A phenylalanine on one of the target's strands is the landmark of this site, with a proline-containing loop and the start of a helix close by. The target is an ApeI dehydratase-like domain-containing protein from Enterobacterales, possibly just one domain of it, and the binder is a 93-residue minibinder.

Target sequence: MLPVELVRHDVKKTDETSQVELMLQVDPDLFWFNGHFTGQPLLPGVAQLDWVMHYATTVLAQGWTFLSIENIKFQQPILPGKTLRLVLIWHAGKQSLTFSYSILEGDTERTASSGKIKLTPIMEDNPCQ

Starting binder: GETFEELMARFEPDSKEAVIEVLERAFEIFERDLREKRPIRELKEELLTIAQILEIYLGVDIDFAEVYPPNMTNYEKAREVGELLRKLLKEAQ

That phenylalanine is target F74, and it faces the binder's third helix. All structures and binding outcomes here are predictions from modeled interfaces, not measurements. Each mutant is built on, and compared with, the parent sequence, meaning the best design so far.

What does M8I do? Binder M8, in the first helix, rests against target F37.

Result: The mutation is predicted to be neutral and is not kept. I8 touches target F37 and H36, while binder P70 loses target S68. Either hydrophobic side chain seems to serve here.

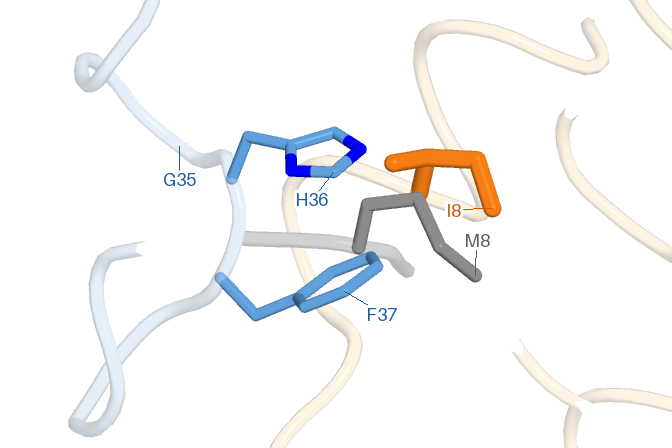
M8I beside target G35, H36 and F37, with the old side chain gray, the new one orange and target residues blue. Here and below, any dashes link polar atoms that lie close in one sampled model; the text goes by what most predictions agree on, which may be fewer bonds.

How does E55I fare? Binder E55, in the third helix, lies against target K73 and F74, forming a salt bridge with the lysine and a hydrogen bond to the F74 backbone.

Result: It is predicted to be strongly deleterious. No reliable pose emerges. Isoleucine can make neither polar interaction, which probably explains the loss.

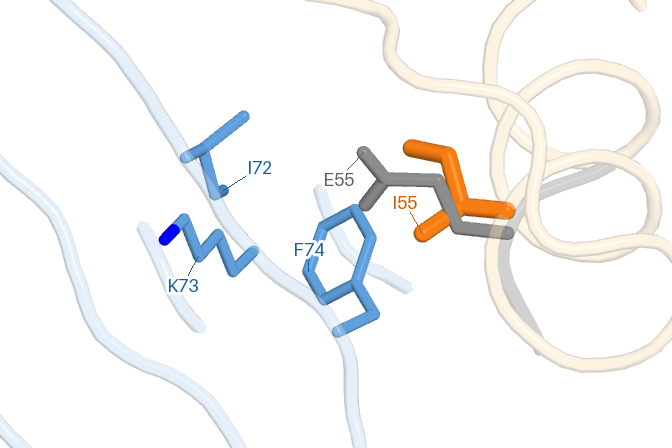
E55I with target I72, K73 and F74.

What happens with M8R/E45K/Q52L? Binder M8 touches target F37, and E45, in the third helix, touches V46. Binder Q52 hydrogen-bonds to the backbone of target L43 and G45 and sits against P44 and F74.

Result: The mutant ranks far lower, and its placement is uncertain. Leucine cannot supply the glutamine's hydrogen bonds, but the two new positive charges could also contribute.

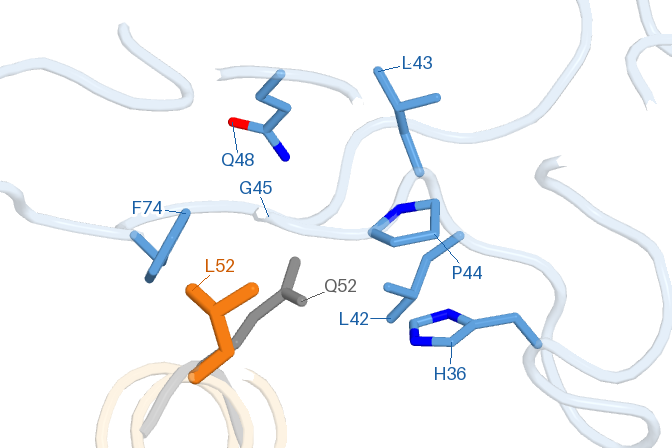
Q52L, laid onto the parent's pose, with target L43, P44, G45 and F74.

What about E5D/E55I/F64E? Binder E5 only grazes target G35, E55 bonds with K73 and F74, and the binder's loop residue F64 covers target I69, N71 and I72.

Result: These mutations are predicted to destabilize the complex greatly. There is no dependable pose. E55I does as much alone, so the cost of the others is unknown, although a carboxylate is a poor chemical match for isoleucines.

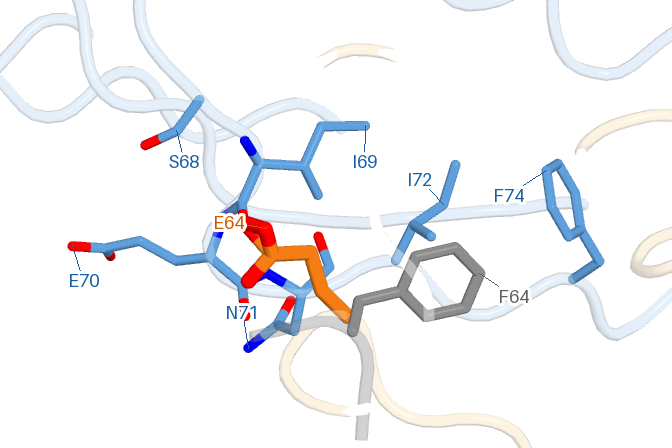
F64E with target I69, N71, I72 and F74.

How does F11V/E45D/Y57Q compare? Binder F11, in a loop, touches target F37 and makes a backbone hydrogen bond with G39. Binder E45 meets target V46, while Y57 hydrogen-bonds to Q40 and leans on L42.

Result: The combination is predicted to be neutral, and the parent sequence stays. V11 and D45 still touch target F37 and V46 respectively, Q57 only brushes Q40, and binder I56 gains target Q75. Neither aromatic ring appears essential.

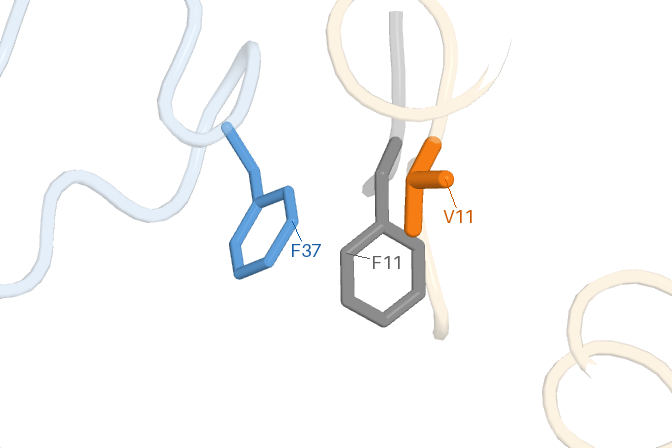
F11V next to target F37.

What follows from M8F/L48I/Q52Y? Binder M8 contacts target F37, L48 nestles against G45, V46 and F74, and Q52 bonds to the L43 and G45 backbone.

Result: Binding is predicted to diminish sharply. The model cannot place the binder with confidence. Tyrosine may be too bulky to reproduce the glutamine's bonds, though the other mutations could share the blame.

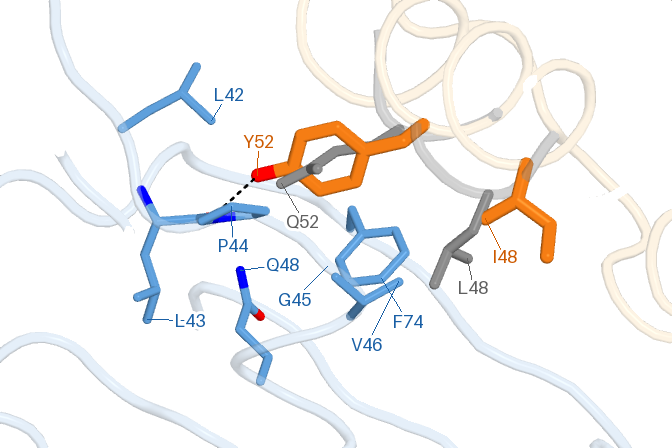
Q52Y and L48I with target L43, P44, G45, V46 and F74.

Where does M8F/I56W/A65K land? Binder M8 lies by target F37, I56 in the third helix fits against F74 and P77, and A65 skims I69 and E70.

Result: It ranks far lower, with no trustworthy pose. Tryptophan might crowd the space beside target F74, but its effect cannot be separated from the rest.

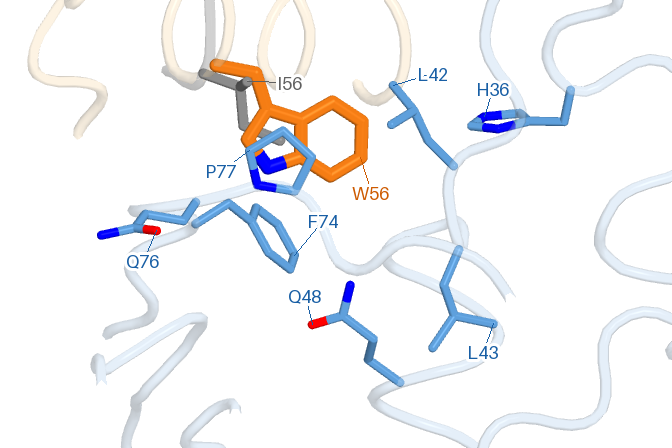
I56W with target L42, F74, Q76 and P77.

What is the effect of E45Y/I53V/D61Y? Binder E45 touches target V46, I53 touches F37, and D61 forms a salt bridge with K73.

Result: The set is predicted to be highly deleterious. The pose is unresolved. Losing the acid at 61 and trimming the side chain at 53 are possible causes, but no mutation is isolated.

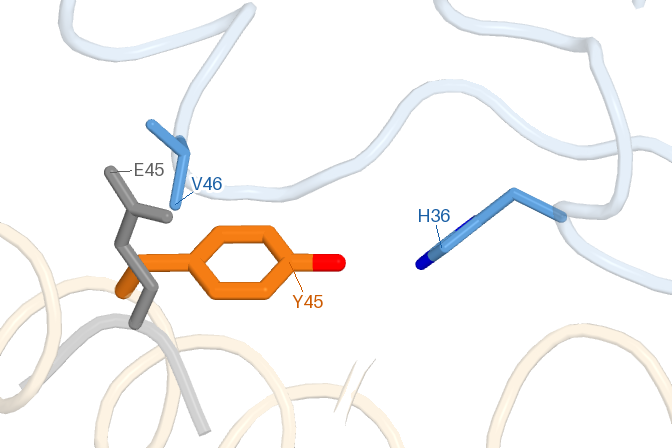
E45Y with target H36 and V46.

And E45S/L48R/I56A? All lie in the binder's third helix, where E45 meets target V46, L48 meets G45, V46 and F74, and I56 meets F74 and P77.

Result: A large destabilization of the complex is predicted. No convincing arrangement is found. Arginine brings charge to a nonpolar patch and alanine offers less surface, so both may spoil the fit around target F74.

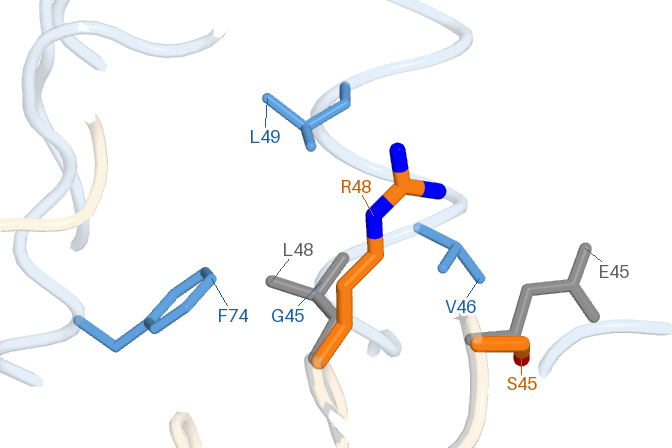
L48R and E45S, laid onto the parent's pose, with target G45, V46, L49 and F74.

What does Y68W do? Binder Y68, in the loop after the third helix, rests on target I69.

Result: The mutation is predicted to boost binding and joins the parent sequence. W68 stays on I69, and its larger ring plausibly covers that hydrophobic side chain better. Binder L48 gains target L49. Binder E55 loses its salt bridge to target K73, suggesting that this charge pair is dispensable.

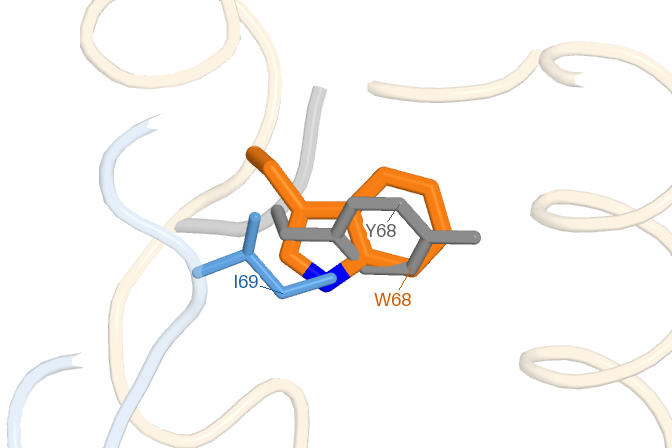
Y68W beside target I69.

How does A9T/I56M/F64L fare? Binder A9 hydrogen-bonds through its backbone to target G35 and T38, I56 contacts F74 and P77, and F64 contacts I69, N71 and I72.

Result: The mutant ranks far lower. T9 keeps its bonding to target T38, and M56 adds L42 to the old contacts, but L64 scarcely reaches I69 and E70. Binder P70 gains target L67, while E55 no longer lies against F74. Poorer coverage of the strand by leucine is a likely contributor, though it is not tested alone.

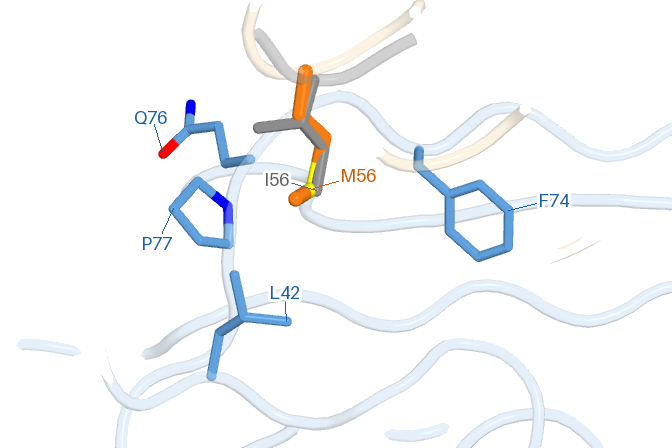
I56M with target L42, F74, Q76 and P77.

What happens with F11L? In the parent sequence, binder F11 leans against target F37.

Result: It is predicted to be beneficial and is carried forward. L11 makes a backbone-to-backbone hydrogen bond with target Q40. Binder residues 8, 11 and 53 all lose target F37, and L48 loses L49. The loop may settle more comfortably, but the contacts do not clearly explain the gain.

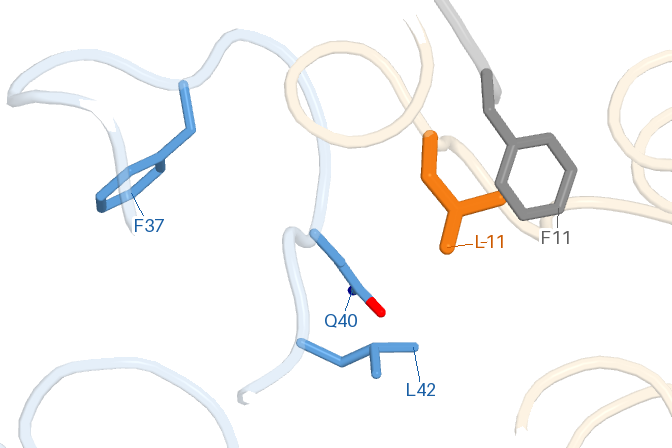
F11L with target F37, Q40 and L42.

What about E28D/E45F/L48M? Binder E28, in the second helix, has no consistent target contact. Binder E45 touches target V46, and L48 touches G45, V46 and F74.

Result: The mutations are predicted to stabilize the complex, and all enter the parent sequence. D28 remains uninvolved, F45 spans target P44 and V46, and M48 keeps the leucine's partners. Binder Q52 now also presses against target G45, and F64 reaches F74. An aromatic ring and a flexible methionine may suit this nonpolar surface, though the credit belongs to the set.

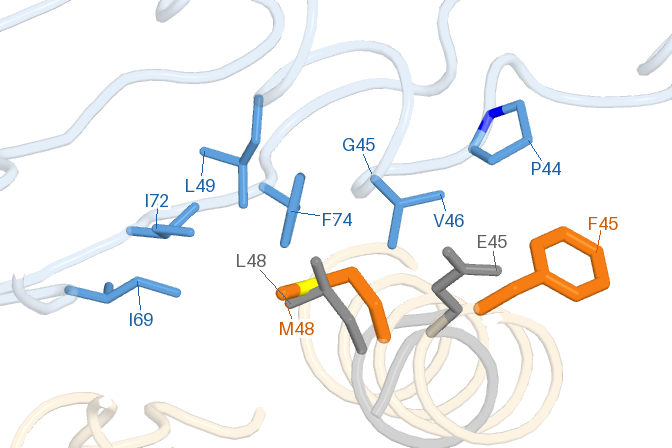
L48M and E45F with target P44, G45, V46 and F74.

How does Q52I compare? Binder Q52 hydrogen-bonds to the backbone of target L43 and G45 and lies against P44, G45 and F74.

Result: It is predicted to diminish binding greatly. I52 retains only F74. Binder M48, E55 and F64 lose packing with target V46, F74 and I69, respectively. The E55 salt bridge returns, and binder Y57 and W68 gain target L42 and V46, without making up the difference. The glutamine's hydrogen bonds probably anchor the helix, consistent with the leucine and tyrosine mutants.

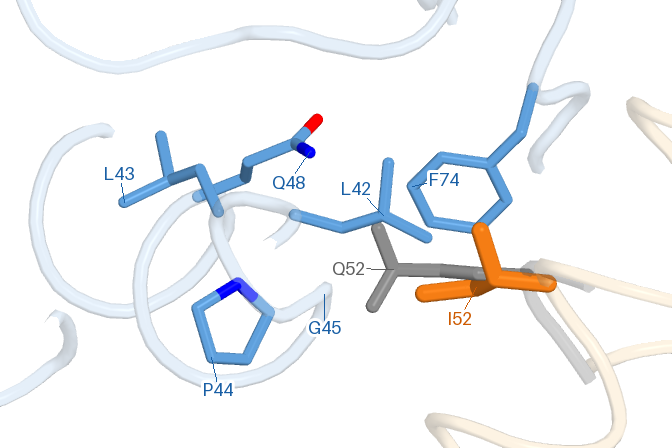
Q52I with target L43, P44, G45 and F74.

What is the effect of E55Y? Binder E55 sits against target F74 and hydrogen-bonds to its backbone.

Result: The prediction is strongly deleterious, and no reliable pose is obtained. This parent already lacks the K73 salt bridge, so the backbone hydrogen bond is the likelier loss shared by the tyrosine and isoleucine mutants.

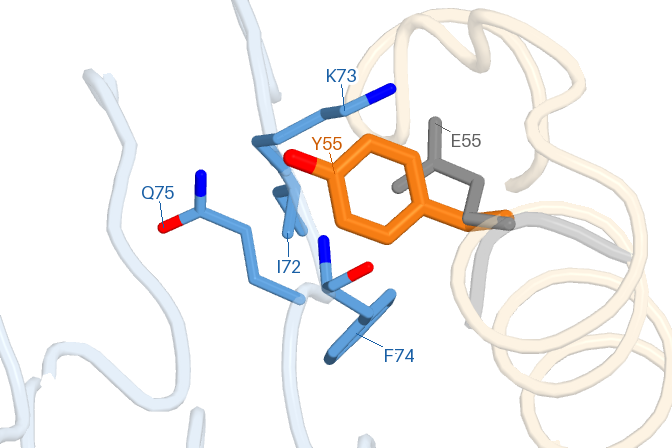
E55Y, laid onto the parent's pose, with target K73, F74 and Q75.

Where does K44F/I62S/F64H land? Binder K44 and I62 lightly brush target V46 and N71, respectively, while F64 covers I69, I72 and F74.

Result: It ranks far lower. The binder shifts, bringing F44 against target F66, S68 and I69. S62 grazes I72, and H64 has no lasting contact. Binder L11 and P13 gain target F37 and R41 gains F66, but A9 loses its hydrogen bond to G39, F45 loses P44 and Q52 loses packing with G45. Polar histidine may fail to hold the hydrophobic patch, or F44 may favor the shifted position.

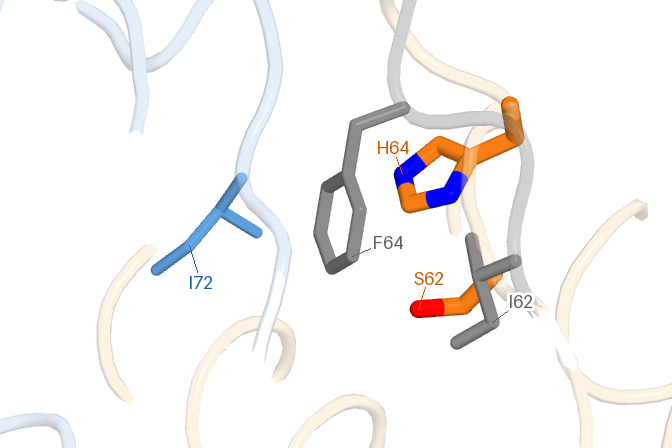
F64H and I62S near target I72, with the old binder laid onto the new pose.

The best design carries F11L/E28D/E45F/L48M/Y68W. It ranks far higher than the start, and its interface is modeled with confidence.

Final binder: GETFEELMARLEPDSKEAVIEVLERAFDIFERDLREKRPIRELKFELMTIAQILEIYLGVDIDFAEVWPPNMTNYEKAREVGELLRKLLKEAQ

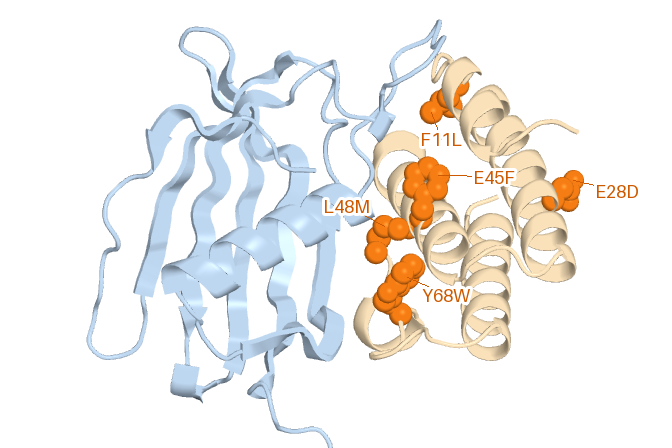
The whole final complex, with the target pale blue, the binder pale orange and side chains that differ from the start as orange spheres.

What does this target want from a binder? The predictions favor polar anchors to its backbone, surrounded by hydrophobic side chains. The clearest preferences are binder Q52, bonding to target L43 and G45, and E55, bonding to F74. Around them, the favored design places F45 on target P44 and V46, M48 on G45, V46 and F74, and I56 along F74 through P77. In the following binder loop, F64 covers target I69, I72 and F74, and tryptophan is preferred to tyrosine at 68, against I69. At binder position 11, leucine is favored over phenylalanine, and contact with target F37 appears optional.

The predictions argue against hydrophobic or aromatic replacements at binder positions 52 and 55. On weaker evidence, from combined mutations only, they also discourage a charge at 48, a much larger or smaller side chain at 56, and giving up the phenylalanine at 64.